How does a binder grip a surface where acidic and basic side chains lie among aromatic and aliphatic ones? Covering the greasy patches can favor binding, but any charge buried along with them loses its water and needs a new partner. That is the problem posed by this site on a TIR domain-containing protein from Ktedonobacterales, and our binder is a nanobody.

Target: MAESPLDVFISYSHKDKVLRDGLSTALSNLQRQNIIHTWYDGDLVPGSEWQKILMHKLTTAHIILLLISADFIASDFCYSKEMGIALERHHKGEACVIPILLRPCDWKGAPFSELQIIPENNKAITKWADRDEAFTEVTNGIRKSIAEFKSRQSRS

Starting nanobody: EVQLVESGGGLVQPGGSLRLSCAASGRTFGVDIMGWFRQAPGKGRELVASINARTDATYYPDSVEGRFTISRDNAKRMVYLQMNSLRAEDTAVYYCAAVYQTPGGEPYFYWGQGTQVTVSS

Modelled complex:
């Protein structure tokens, strides 16, 4: 009846759990409004049944958030086949991949480096004087991406 | 909290079909994914089908794509696996699984006891 929430897959390094939790709190209004439903992947159990569930999420999610840090870039996921699948879906318009720069790091040359990264001007969330303002900027960016994604879905 | 009971397994010839059923009881609120896994002797469990409990979006690995179909009947609390064009390598114990994720991001699996599927001539 009403629009179903968009599935949001959030990939991050487990070492960034505190920042991930901050983002989760910032997204609560979208979750309570039933605009998004979130699933988190923090490097839990490689090569397990859980890896196959992650493939389900990667192949069906509408929004894919990448929480970028040096630890994320060092992860097996960053250069994995799974990342390639996400980026291919992005280029086909099937999903929207959004890199979010949590901490300053060298991300040039990473598989996602051609995508627009938020916050703007490559200012990592941890470099903002006000963390709430940084997350607000991120949520604004996510809302814009949701609107654009829904617009693409309705043009067929 | 969630209890899962599989049924429908058995012996079938190559090329044949079977339909597995999974009855879910107990607390199913909050389950995100329902899935079917299988485990052949000496091998690890592998996912063969999964379905999003909210949107009905499905996923199949290449090994069964086009041959297996997962479905559910939410009113009856049932999940099904239709298996067609069965092959000897599909022989395994098949398990129904329910996946829940805590707010902290930790996934939990609830597993049934399994049902044996044997494909042999």
């Amino acid at each position: 009846m009403a629009e179903s929430p968009l599935d949001v897959f959030i990939s991050y390094s487990h070492k960034d759990k505190v920042l991930r939790d901050g983002l989760s709190t910032a997204l609560s209004n979208l979750q309570r409004q039933n605009i998004i439903h979130t699933w988190y992947d923090g490097d839990l159990v490689p090569g397990s049944e859980w890896q196959k569930i992650l493939m389900h999420k990667l192949t069906t999610a509408h929004i894919i958030l990448l929480l970028i840090s040096a630890d994320f870039i060092a992860s097996d996921f960053c250069y994995s086949k799974e990342m390639g699948i996400a980026l291919e879906r992005h280029h086909k318009g099937e999903a929207c991949v959004i890199p979010i720069l949590l901490r300053p790091c060298d991300w040039k040359g990473a598989p996602f480096s051609e995508l627009q990264i938020i916050p703007e001007n490559n200012k990592a969330i941890t470099k903002w004087a006000d963390r709430d303002e940084a997350f607000t900027e991120v949520t604004n960016g996510i809302r814009k991406s949701i609107a654009e994604f829904k617009s693409r879905q309705s043009r067929s | 909290e969630v209890q899962l009971v599989e049924s429908g397994g058995g012996l079938v010839q190559p090329g044949g079909s079977l339909r597995l059923s999974c009855a879910a009881s107990g607390r199913t609120f909050g389950v995100d994914i329902m899935g079917w896994f299988r485990q052949a002797p000496g091998k690890g469990r592998e996912l063969v089908a999964s379905i999003n409990a909210r949107t009905d979006a499905t996923y199949y690995p290449d090994s069964v794509e086009g041959r297996f179909t997962i479905s559910r009947d939410n009113a009856k609390r049932m999940v099904y696996l239709q298996m067609n064009s069965l092959r000897a390598e599909d022989t395994a114990v098949y398990y129904c699984a329910a996946v829940y994720q805590t707010p902290g991001g930790e996934p939990y699996f609830y597993w049934g006891q399994g049902t044996q599927v044997t494909v042999s001539s």

All structures and outcomes here are computed predictions, untested by experiment. Residues are numbered sequentially along each chain, without an antibody numbering scheme.

## Round 1: Two tryptophans

What happens when D32W in CDR1 and F109W in CDR3 add bulk together? The design ranks far worse. Asp32 had rested against the target's Trp39 and formed a salt bridge with Lys57, while Phe109 lay against the target's Glu49, Trp50 and Ile53. The new complex cannot be modelled reliably, so neither substitution can be singled out.

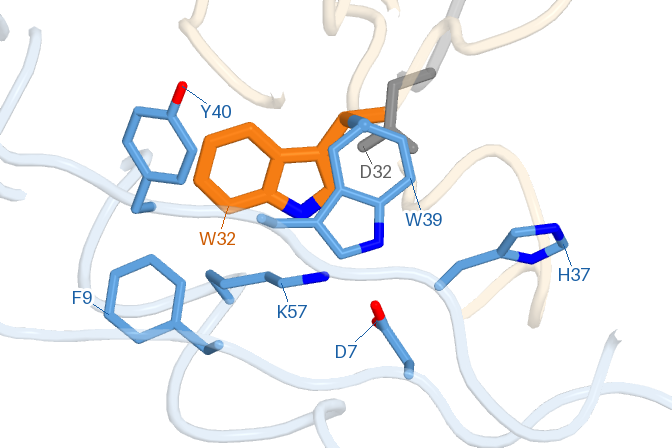
D32W near the target's His37, Trp39 and Lys57, with the old side chain gray, the new one orange and target residues blue. Throughout, dashed lines are the polar contacts of just the one model drawn; some don't hold up in repeat predictions, and the text doesn't count them.

## Round 2: One carbon fewer

Does I33V, in CDR1, make a difference? It is a predicted loss. Isoleucine nestles against the target's Ile53, His56 and Lys57, whereas valine only grazes them, suggesting that the extra carbon fills useful space. The binder's Arg54 also loses its hydrogen bond to the target's His37.

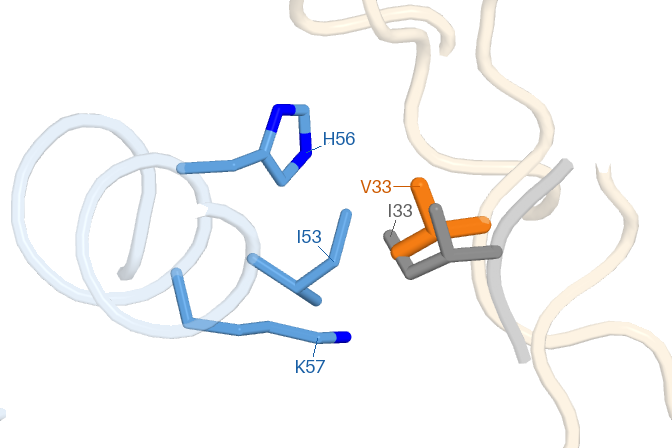
I33V beside the target's Ile53, His56 and Lys57.

## Round 3: Two aspartates

How do N52D in CDR2 and G104D in CDR3 fare together? Predicted binding is stronger, making this the best design so far, and both carry forward. Position 52 trades a hydrogen bond to the target's Asp7 for a salt bridge with Lys57. Position 104 keeps its backbone hydrogen bond to the target's Arg20 and gains a salt bridge with Lys17.

Each new charge also sits near a like charge on the target, Asp7 and Asp21 respectively. The attractions may outweigh the repulsions, but we cannot divide the credit.

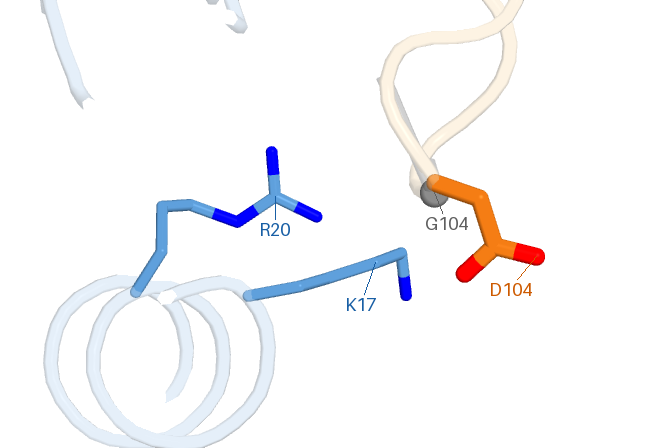
G104D with the target's Lys17 and Arg20.

## Round 4: The proline in CDR3

What does P103A do? It is predicted to be harmless, with no clear gain, so proline stays. Either residue merely brushes the target's Arg20. The binder's Asp32 loses its salt bridge with the target's Lys57, without evident cost.

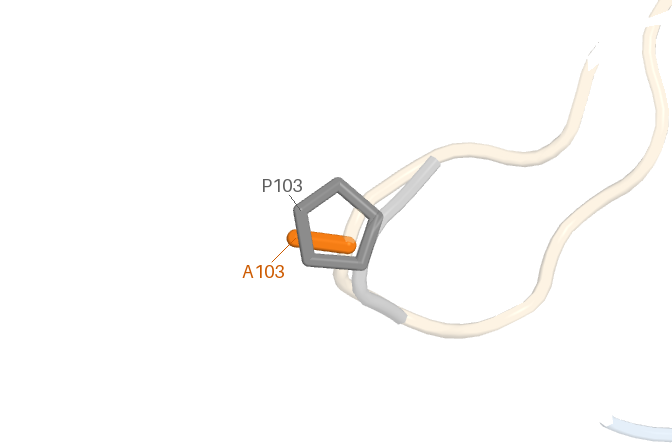
P103A, with no target residue close enough to be drawn.

## Round 5: A longer acid

And if D32E lengthens the side chain while keeping its charge? This ranks better, and Glu32 joins the best design so far. Glutamate retains the contact with the target's Trp39 and the salt bridge with Lys57, and adds a hydrogen bond to His37. Its extra methylene probably lets it reach both polar partners.

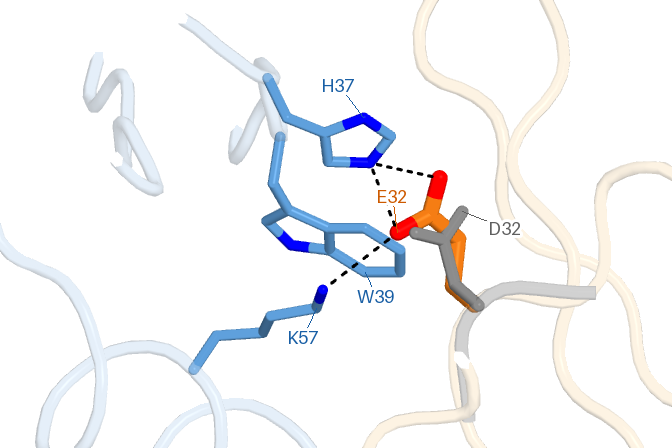
D32E among the target's His37, Trp39 and Lys57.

## Round 6: Smaller residues in CDR2

Where do D52G and Y59L take us? To a large predicted loss. Glycine gives up the salt bridge with the target's Lys57 and scarcely reaches His56, while leucine, like tyrosine, still lies against the target's Met55 and His56. The binder's Arg54 now sits near the like-charged Lys57 of the target. Removing the acid may upset the local charge balance, though leucine could share the blame.

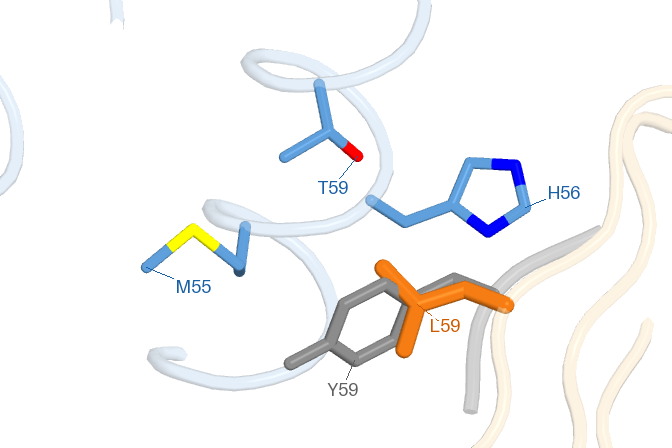
Y59L beside the target's Met55, His56 and Thr59.

## Round 7: The tyrosine hydroxyl

What about Y59F alone? The ranking is essentially unchanged, and tyrosine stays. Both rings lean on the target's Met55 and His56, so the hydroxyl appears to contribute little.

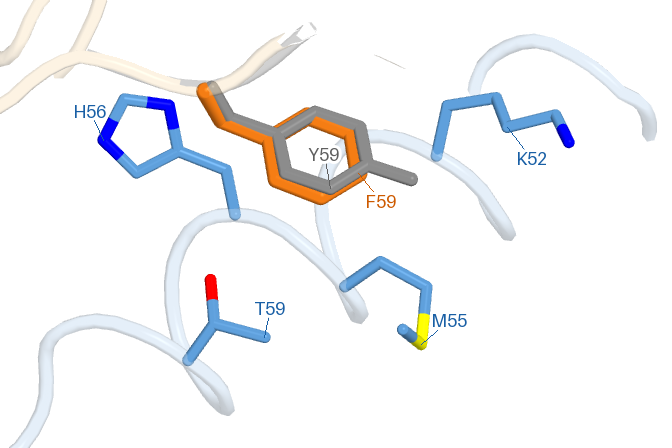
Y59F near the target's Lys52, Met55, His56 and Thr59.

## Round 8: Arginine to isoleucine

How does CDR2 respond to R54I? The substitution is predicted to diminish binding. Isoleucine still touches the target's His37 but cannot form arginine's salt bridge with Asp7, which plausibly explains the loss. Other contacts disappear too, including the bridge from the binder's Glu32 to the target's Lys57.

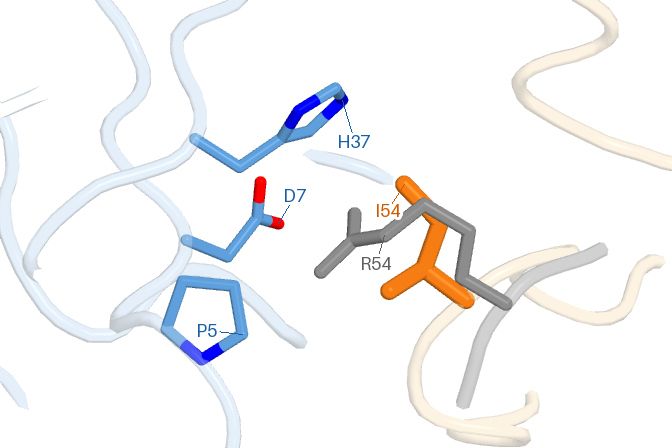
R54I near the target's Pro5, Asp7 and His37.

## Round 9: Acid to amide

Glutamine is nearly the same shape as glutamate, so what follows from E32Q? Predicted binding is far weaker. The contact with the target's Trp39 survives, but the hydrogen bond to His37 and the salt bridge with Lys57 both vanish. Taken with round 5, this suggests that charge and reach work together here.

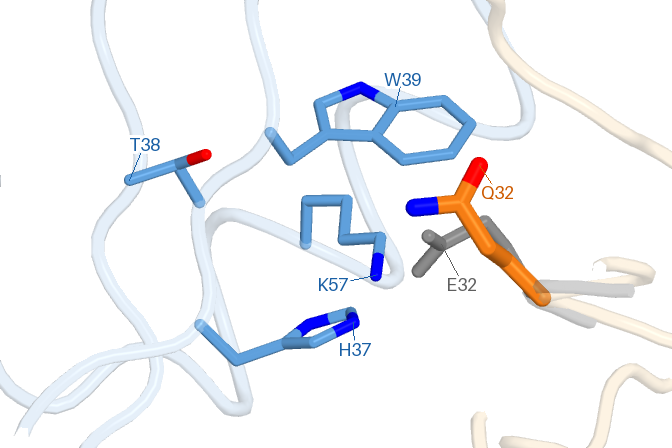
E32Q with the target's His37, Thr38, Trp39 and Lys57.

## Round 10: A methyl group

Does T58S in CDR2 matter? It brings neither a predicted gain nor a loss, and threonine is kept. Threonine only skims the target's His56 and Thr60, and serine only His56, so little contact is at stake.

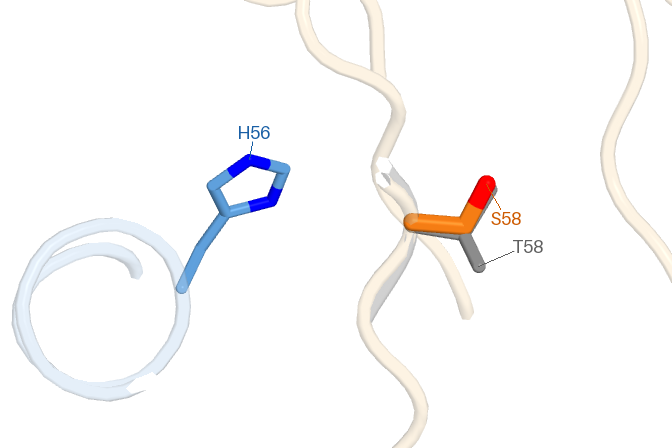
T58S beside the target's His56.

## Round 11: A ring in CDR2

What comes of D52Y? It ranks far worse. Tyrosine forms hydrogen bonds to the target's Asp7 and His37 and presses against Asp7 and His56, but the salt bridge with Lys57 is gone. Why would the new contacts not compensate? Perhaps this spot between the binder's Arg54 and the target's Lys57 suits a small acid better than a bulky neutral ring.

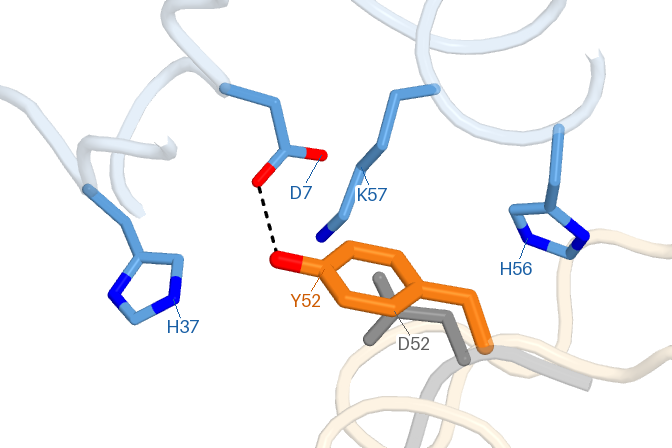
D52Y among the target's Asp7, His37, His56 and Lys57.

## Round 12: A ring in CDR3

Does the same residue behave differently in G105Y? Here it is a predicted gain, and the best design so far takes on Tyr105. Glycine hardly reached the target's Arg20 and Tyr40. Tyrosine settles against both and against Ser24, with which it also forms a hydrogen bond. The ring seems to cover unused surface, outweighing the lost backbone hydrogen bond from the binder's Asp104 to the target's Arg20.

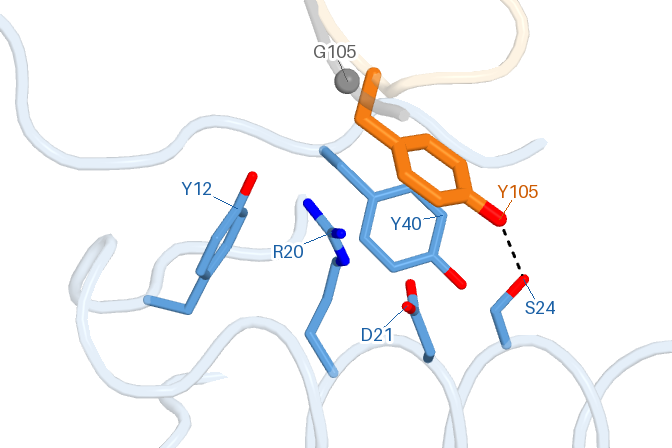
G105Y with the target's Arg20, Ser24 and Tyr40.

## Round 13: Changes in two loops

What if R54L is combined with F109N? The pair is predicted to be very harmful. Leucine removes the charge that paired with the target's Asp7, and asparagine replaces the ring that lay against Glu49 and Ile53. No trustworthy arrangement of the complex emerges, so their separate effects are unknown.

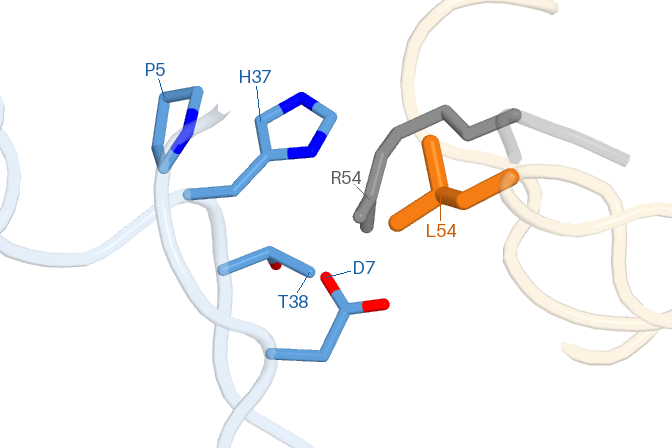
R54L near the target's Pro5, Asp7, His37 and Thr38.

## Round 14: Tryptophan and glutamine

How do I33W and D52Q work out? Together they are a large predicted loss. Tryptophan keeps contact with the target's His56 and Lys57 but exchanges Ile53 for Trp39. Glutamine forms a hydrogen bond to the target's Asp7, replacing a like-charge encounter, while the binder's Glu32 loses its bridge to the target's Lys57. Either substitution, or both, could be responsible.

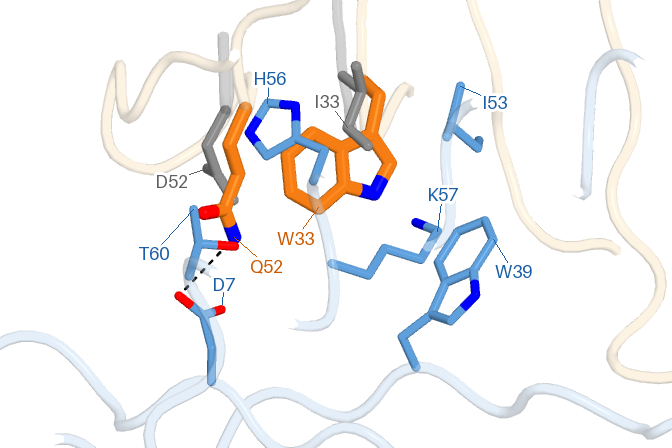
I33W and D52Q near the target's Asp7, Trp39, Ile53, His56 and Lys57.

## Round 15: A polar residue in CDR1

And I33Q by itself? It ranks far worse. Glutamine touches the same target residues as isoleucine, Ile53, His56 and Lys57, and adds a hydrogen bond to His56. Those contacts do not explain the result, though burying an amide may cost more than one hydrogen bond repays.

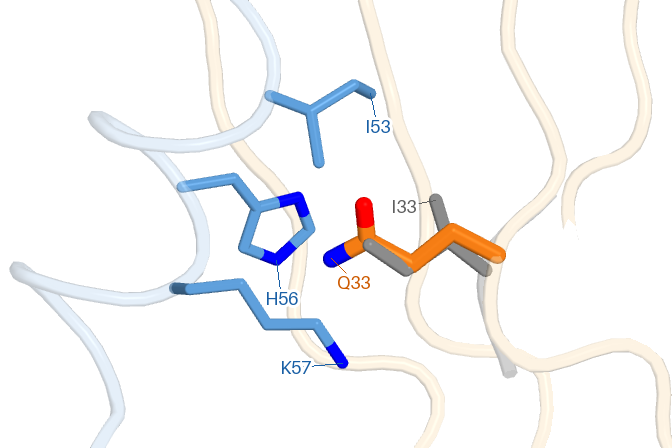
I33Q against the target's Ile53, His56 and Lys57.

## What the target asks for

The best design overall comes from round 12. It carries D32E, N52D, G104D and G105Y, ranks far better than the start, and has a confidently predicted interface.

Final nanobody: EVQLVESGGGLVQPGGSLRLSCAASGRTFGVEIMGWFRQAPGKGRELVASIDARTDATYYPDSVEGRFTISRDNAKRMVYLQMNSLRAEDTAVYYCAAVYQTPDYEPYFYWGQGTQVTVSS

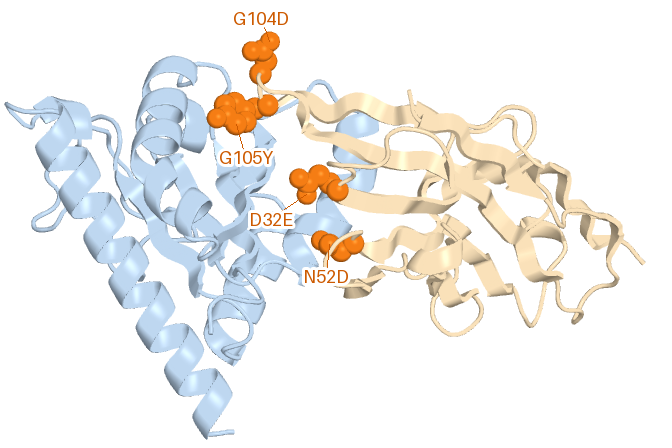
The final complex, with the target pale blue, the binder pale orange and the side chains that differ from the start as orange spheres.

So what do the predictions favor? Around the target's Asp7, His37 and Lys57, they favor a set of charges on the binder: a long acid at 32, arginine at 54 and aspartate at 52. Asp52 and Asp104 arrived together, however, and neither retains its salt bridge in the final model, so their individual roles are uncertain.

Elsewhere they favor close-fitting hydrocarbon and rings. The binder's Ile33 fits against the target's Ile53, His56 and Lys57, Tyr105 covers Arg20, Ser24 and Tyr40, and either tyrosine or phenylalanine at 59 suits Met55 and His56. The binder's Ser50, Gln101, Pro107 and Phe109 also make contacts, though none was varied alone, while positions 58 and 103 tolerate small changes.

The predictions argue against neutralizing position 32 or 54, putting a bulky ring at 52, and making 33 smaller or polar. On this surface, an added hydrogen bond does not appear to make up for a poorly suited side chain.